Researcher: The target is tRNA-specific adenosine deaminase. Where does the minibinder sit on it?

Modeller: On a stretch of strand and nearby loops, where arginines and acidic residues lie among tryptophans and prolines. All structures and effects on binding here are computed predictions, not measurements.

Researcher: This is the target sequence: MPPAPHHDPRRGPPSVPSRDPRDAAVQAELVGRCLALAEQAAAAGDVPVGAVVVSPEGEIIGEGHNTREADGDPTGHAEIIALREAARRRGTWRLKDCTLAVTLEPCPMCAGAIVLSRIRRVIFGAWDEKAGGAGSVFDILREPRLNHWVEVHPEVRAEECAAQLSRFFAQRLRSNPGAE

And this is the starting binder: MNEKELIERHKDLFKQDQRNVLNIVKNQFDLDDHLEFAYQLFLHRIKQYTDDEALAKRIVKKQVKLTKEAALQ

Modelled complex:
């Protein structure tokens, strides 16, 4: 009897190989996954932001949502969590040619992490006028003095992403009218 | 806010983008991707100061054209 193969090439890929992260339909699908992750953050009392990291082959290799309140972690942003998971799965900090999708424009912290992890491309939903690090306040993803630049696709399903945030803050204001 | 005031308010944004595009070209990134991002970014920023969408789009198209011209020099 032959020994069991170490590799099984007959196991098919989990998705179609032609999934191009520059394709609008693919981007919308990725942001849809991020919106679902963001709802988990809202359910735990965190600002609803969700993020995924996708390999060059089209596989989601990291997922995250905000856990700042749930975990008491001042750096517990969706992007950071997704990047850490992706790096763990890849066995390397260098996420070359990977794509990060997120429901809200990355803040300066997350934009820096995206650059440092060598992410090729960012897809985001809503702009963050107050803290955005990809154009609104700073443009860190494409800062010319840094040694890595990121391809950026903004406003993917932006109205849905913005509405999700607005509902969360509207509910928080009704429950705690003095909070900011 | 009229066209002149909107352009003046955003002049540093436009100048920074023109500098950024030179690095995109030097590093052989896709210029069309950059110009599309610039369009969306400029529109996002300008629409915070005007509800006149036609005016905003006219200003943005002009400024993206200037960014493209800077990239080709």
């Amino acid at each position: 009897m032959p020994p069991a193969p170490h590799h099984d090439p007959r196991r098919g890929p989990p998705s179609v190989p032609s999934r191009d992260p520059r394709d609008a339909a693919v981007q919308a699908e990725l942001v849809g996954r991020c919106l679902a992750l963001a709802e988990q953050a809202a359910a735990a009392g965190d600002v609803p932001v969700g993020a995924v990291v996708v390999s060059p082959e089209g596989e989601i290799i990291g997922e995250g949502h905000n856990t700042r309140e749930a975990d008491g972690d001042p750096t517990g942003h969706a992007e950071i969590i997704a990047l850490r998971e992706a790096a763990r799965r890849r066995g390397t900090w260098r996420l070359k040619d990977c794509t990060l999708a997120v429901t809200l424009e990355p803040c300066p912290m997350c934009a820096g992490a995206i650059v440092l992890s060598r992410i090729r491309r960012v897809i985001f939903g809503a702009w963050d006028e107050k803290a955005g690090g990809a154009g609104s306040v700073f443009d860190i993803l494409r800062e010319p003095r840094l040694n890595h630049w990121v391809e950026v696709h903004p406003e993917v399903r932006a109205e849905e992403c913005a509405a999700q945030l607005s509902r969360f803050f509207a509910q928080r204001l009704r429950s705690n009218p003095g909070a900011e | 806010m009229n066209e002149k005031e909107l352009i003046e308010r955003h002049k540093d944004l436009f100048k920074q983008d023109q500098r950024n595009v030179l690095n995109i070209v030097k590093n052989q990134f896709d210029l069309d991707d950059h110009l599309e991002f610039a369009y969306q970014l400029f529109l996002h920023r300008i629409k915070q100061y005007t509800d006149d969408e036609a005016l905003a789009k006219r200003i943005v198209k002009k400024q993206v054209k200037l960014t493209k011209e800077a990239a080709l020099q």

What does Q40K do?

Modeller: Gln40, on the binder's second helix, rests against the target's Pro154. The substitution is predicted to improve binding and is carried forward. Lys40 keeps the proline contact and also reaches the target's Glu155, whose negative charge probably suits lysine, though no salt bridge appears.

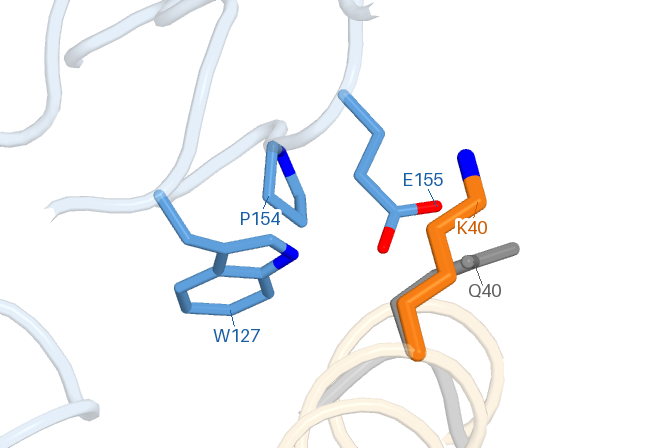
Q40K beside target Trp127, Pro154 and Glu155, with the old side chain gray, the new one orange and target residues blue. Each close-up shows one of several predicted models, with close polar atoms joined by dashes; the description keeps to bonds found in a majority of the models.

Researcher: Each step builds on the best design so far, then. What about H44Q?

Modeller: His44, on the same helix, touches target Trp127 and Glu129 and hydrogen-bonds to Ser136. Predicted binding is greatly reduced, so histidine stays. The variant has no reliable placement on the target, so its contacts can't be read. Losing the ring against Trp127 is a plausible cause.

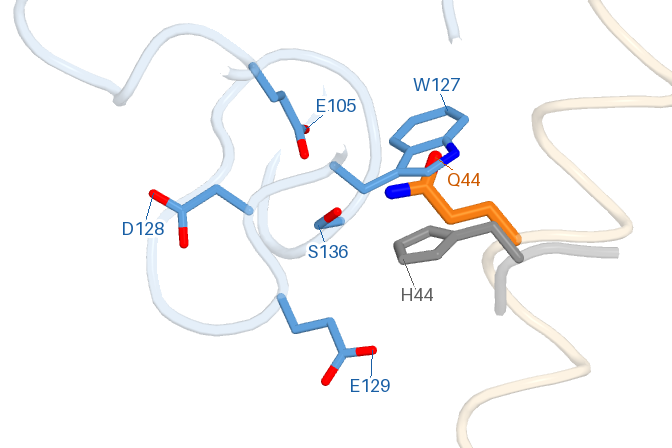
H44Q, laid onto the earlier design's pose, near target Trp127, Glu129 and Ser136.

Researcher: And I24Q, on the first helix?

Modeller: Ile24 has no consistent contact with the target. Glutamine comes out far ahead in the prediction and is kept. It lies against target Arg142 and hydrogen-bonds to the backbone of Val150, while binder Asn20 gains a hydrogen bond to target Asp139 and a contact with Arg142. The likely advantage is that an amide can pair with exposed backbone, which isoleucine's side chain cannot.

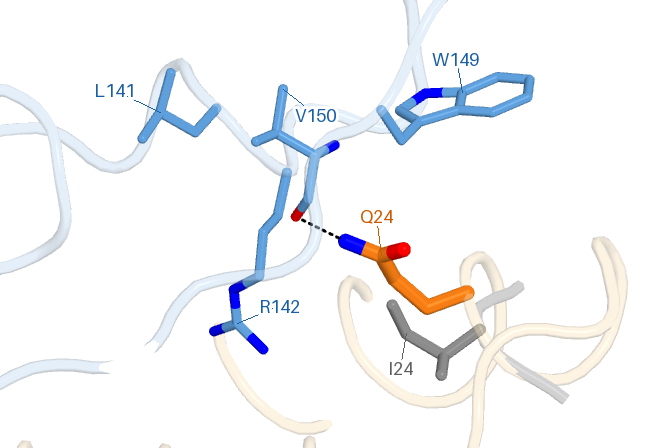
I24Q with target Arg142, Trp149 and Val150.

Researcher: What happens with D33E and H34F together?

Modeller: Both sit early in the second helix. Asp33 forms a salt bridge with target Arg22 and touches His153, but lies near the like charge of Glu151. His34 only grazes target Arg142. The pair is strongly disfavored by the calculation and is dropped.

Glu33 retains both the salt bridge and the acidic neighbor. Phe34 settles against Arg142, while binder Gln24 shifts to target Trp149, losing Arg142 and its backbone hydrogen bond. That disturbance may be the cost, but neither substitution can be blamed alone.

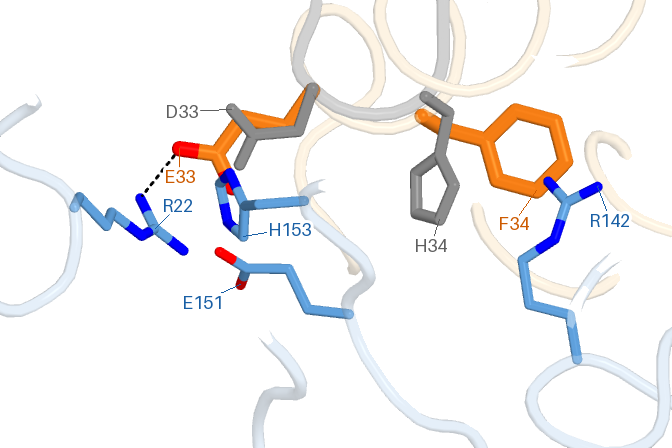
D33E and H34F with target Arg22, Arg142, Glu151 and His153.

Researcher: And D33I with H34E?

Modeller: Again Asp33 starts beside target Arg22, Glu151 and His153, with His34 at the edge of Arg142. This pair is computed to be highly favorable, and both substitutions join the best design so far.

Ile33 fits against Arg22, Glu151 and His153, and Glu34 forms a salt bridge with Arg142. The bridges from binder Asp33 and Asp30 to Arg22 are gone. Relieving repulsion near Glu151 and pairing with Arg142 probably outweigh that loss, though their shares can't be separated.

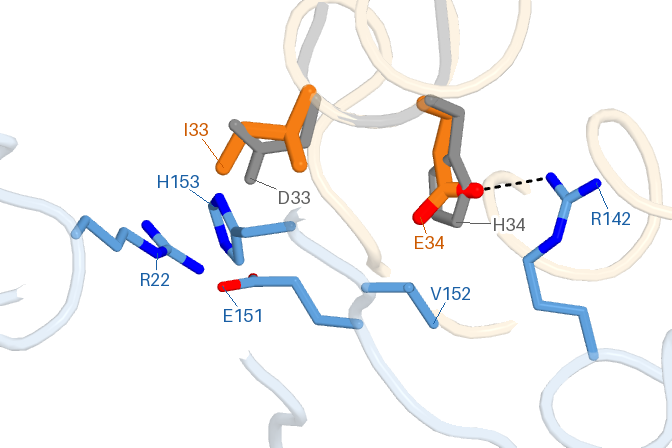
D33I and H34E with target Arg22, Arg142, Glu151 and His153.

Researcher: How do N23H and L66K fare?

Modeller: Asn23, on the first helix, touches target Pro144, while Leu66, on the third, makes no lasting target contact. Predicted binding is essentially unchanged, and neither is adopted. His23 adds a contact with target Trp149 to no evident benefit, and Lys66 remains out of the interface.

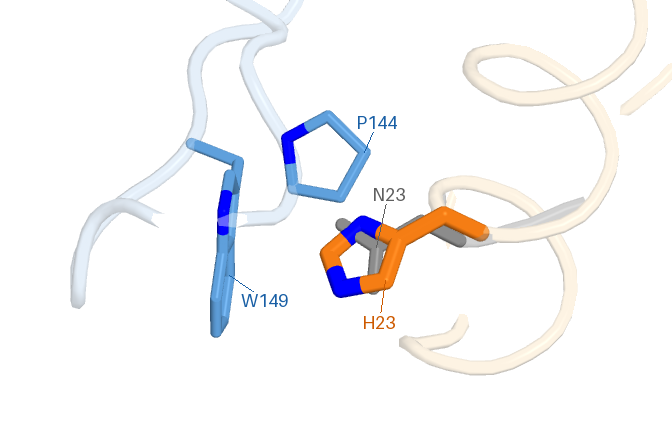
N23H with target Pro144 and Trp149.

Researcher: What about N20L with N23F?

Modeller: Asn20, also on the first helix, hydrogen-bonds to target Asp139 and touches Arg142, and Asn23 meets Pro144. The variant comes out behind in the prediction, so both asparagines stay. Leu20 contacts Arg142 and Pro144, Phe23 contacts Pro144 and Trp149, and binder Gln48 loses target Glu129. The added nonpolar contact may not repay the lost hydrogen bond, but either substitution could be responsible.

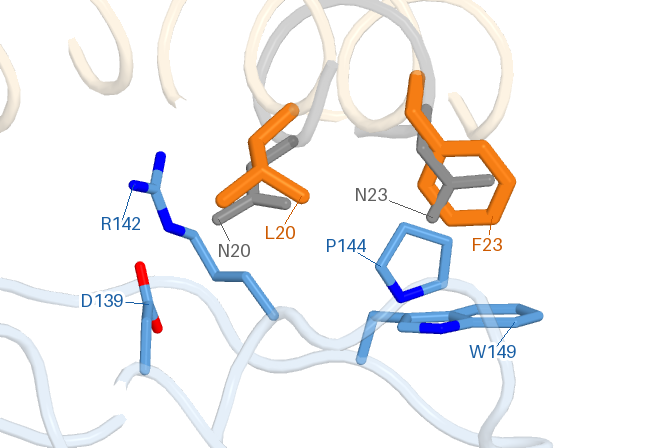
N20L and N23F with target Asp139, Arg142, Pro144 and Trp149.

Researcher: What does F37W do?

Modeller: Phe37, in the second helix, nestles among target Trp127, Arg142, Val152 and Pro154. Tryptophan is predicted to impair binding severely and is not kept. It reaches target Asp139 but leaves Trp127. Binder Asp17 loses its salt bridge to Arg142, and binder His44 and Arg45 lose their interactions with target Ser136. The larger ring seems to fit only by unsettling the surrounding interface.

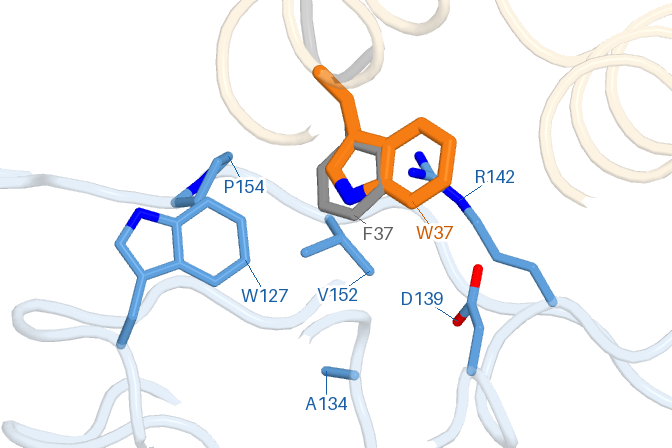
F37W among target Trp127, Asp139, Arg142, Val152 and Pro154.

Researcher: And R45E?

Modeller: Arg45, further along that helix, hydrogen-bonds to the backbone of target Gly135 and touches Ser136. The two designs come out about level in the prediction, so arginine remains. Glu45 just brushes Ser136. Binder His44 moves its hydrogen bond from Ser136 to target Glu129, which binder Gln48 no longer touches. That rearrangement may compensate, or the arginine's contacts may contribute little.

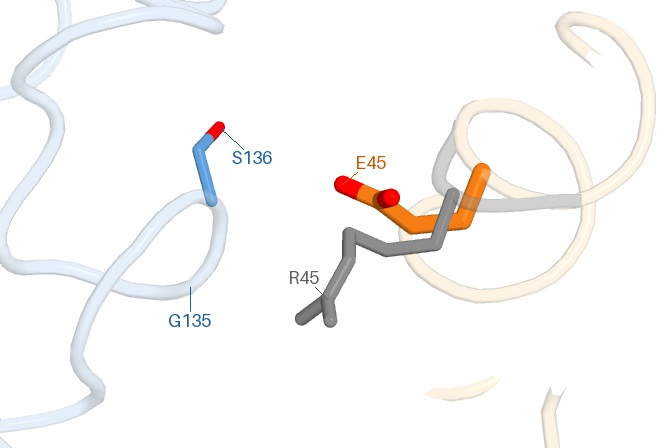
R45E with target Gly135 and Ser136.

Researcher: What about N20S?

Modeller: Asn20 has its hydrogen bond to target Asp139 and its contact with Arg142. The calculation shows no real preference, and asparagine is retained. Ser20 still touches Arg142 and now hydrogen-bonds to its backbone, so one polar interaction apparently stands in for another.

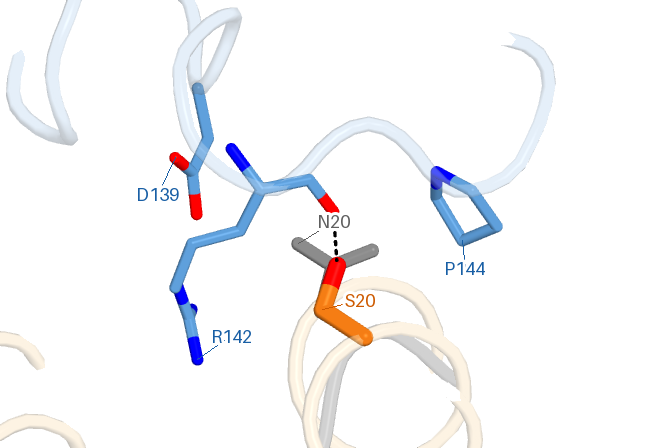
N20S with target Asp139, Arg142 and Pro144.

Researcher: How does F37K fare?

Modeller: Phe37's ring contacts target Trp127, Arg142, Val152 and Pro154. Lysine is computed to be very unfavorable and is set aside. It holds only Val152 and Pro154, while binder Ile33 loses target Arg22 and binder Arg45 loses Ser136. A slender chain probably fills the ring's space poorly, and its positive charge is ill suited to the vicinity of Arg142.

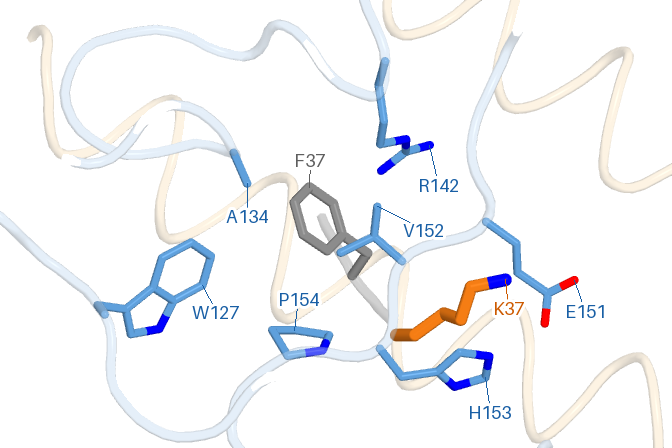
F37K among target Trp127, Arg142, Val152 and Pro154.

Researcher: And V21K with F37L?

Modeller: Val21, on the first helix, scarcely reaches target Arg142, and Phe37 has the same neighbors as before. Predicted binding is reduced, and neither substitution goes forward. Lys21 puts a positive charge close to Arg142. Leu37 keeps Arg142, Val152 and Pro154 but misses Trp127. Repulsion, the smaller side chain or both could explain it.

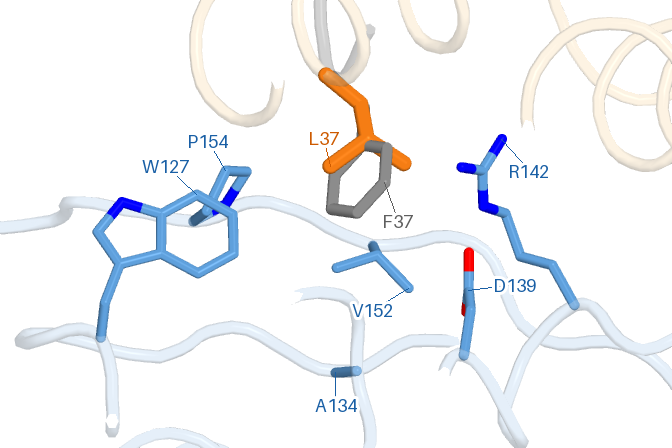
F37L among target Trp127, Arg142, Val152 and Pro154.

Researcher: What does N23L do?

Modeller: Asn23 lies against target Pro144. Leucine is disfavored by the calculation, so it is left out. It touches both Pro144 and Trp149, and binder His44 gains target Glu129, but binder Phe37 loses Trp127 and binder Arg45 loses Ser136. Histidine reaches Trp149 with no net penalty in its paired step, so this position may prefer some polarity, though the contacts don't settle it.

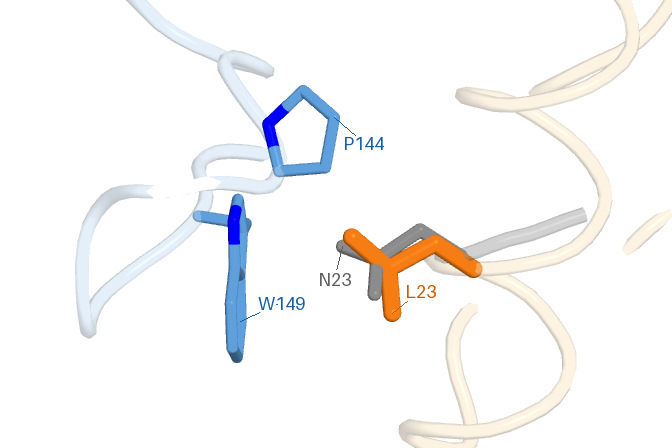
N23L with target Pro144 and Trp149.

Researcher: And H44Y?

Modeller: His44 rests on target Trp127 and hydrogen-bonds to Ser136. Predicted binding is about the same, and histidine stays. Tyr44 preserves both interactions and adds a hydrogen bond to the backbone of target Glu129, while binder Arg45 and Gln48 lose their contacts with Ser136 and Glu129, respectively. Set beside glutamine, this suggests the position needs an aromatic ring that can also hydrogen-bond.

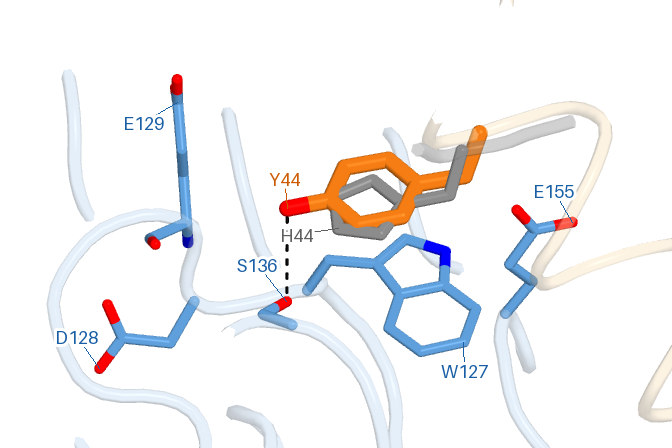
H44Y with target Trp127, Glu129 and Ser136.

Researcher: What about N20L with F29D?

Modeller: Asn20 engages target Asp139 and Arg142. Phe29, in the loop between the first two helices, lies against target Arg120, Trp149, Val150 and Glu151. The pair comes out far behind in the prediction and is dropped.

Asp29 trades that broad contact for a salt bridge with Arg120. Leu20 touches Arg142 and Pro144 but gives up the hydrogen bond to Asp139. Binder Gln24 shifts to Trp149, losing Arg142 and its bond to Val150. Removing the ring probably matters, but no step tests that alone.

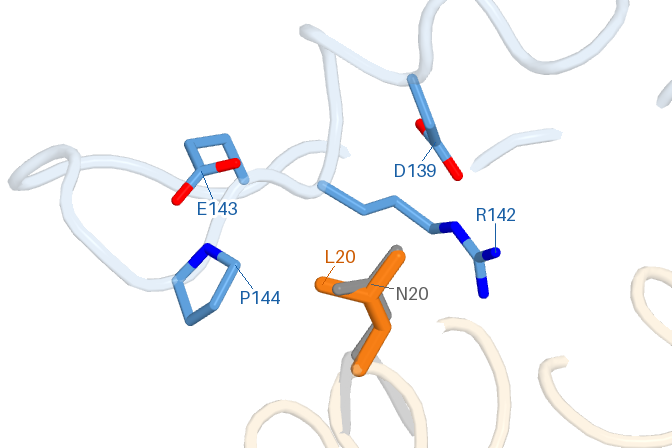
N20L with target Asp139, Arg142 and Pro144.

Researcher: Which design is best overall?

Modeller: The one carrying I24Q, D33I, H34E and Q40K. It comes out far ahead of the start in the prediction, with a confidently modelled interface. Its sequence is: MNEKELIERHKDLFKQDQRNVLNQVKNQFDLDIELEFAYKLFLHRIKQYTDDEALAKRIVKKQVKLTKEAALQ

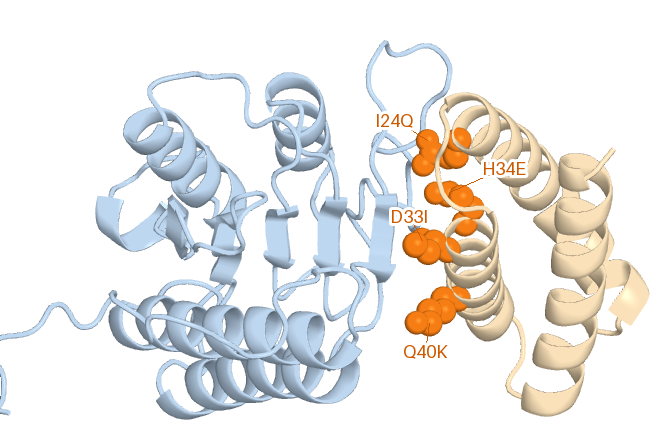
The whole final complex, with the target pale blue, the binder pale orange and side chains that differ from the start as orange spheres.

Researcher: So what does this target want from a binder?

Modeller: The predictions favor well-fitted rings surrounded by matched polar groups. On the binder, that means phenylalanine at 37, histidine or tyrosine at 44 against target Trp127, and probably phenylalanine at 29. They favor glutamine at 24 to pair with the target's Val150 backbone, and lysine at 40 near Glu155. Isoleucine at 33 and glutamate at 34 are favored together, placing a nonpolar group by target Glu151 and an acid by Arg142. Binder position 20 accepts asparagine or serine, and 45 tolerates a charge reversal.

The calculation argues against enlarging or removing the ring at 37, glutamine at 44 and nonpolar side chains at 23. Less certainly, since the evidence comes from paired substitutions, it disfavors like charges beside target Arg142 or Glu151, and changes that pull binder Gln24 off the target's backbone.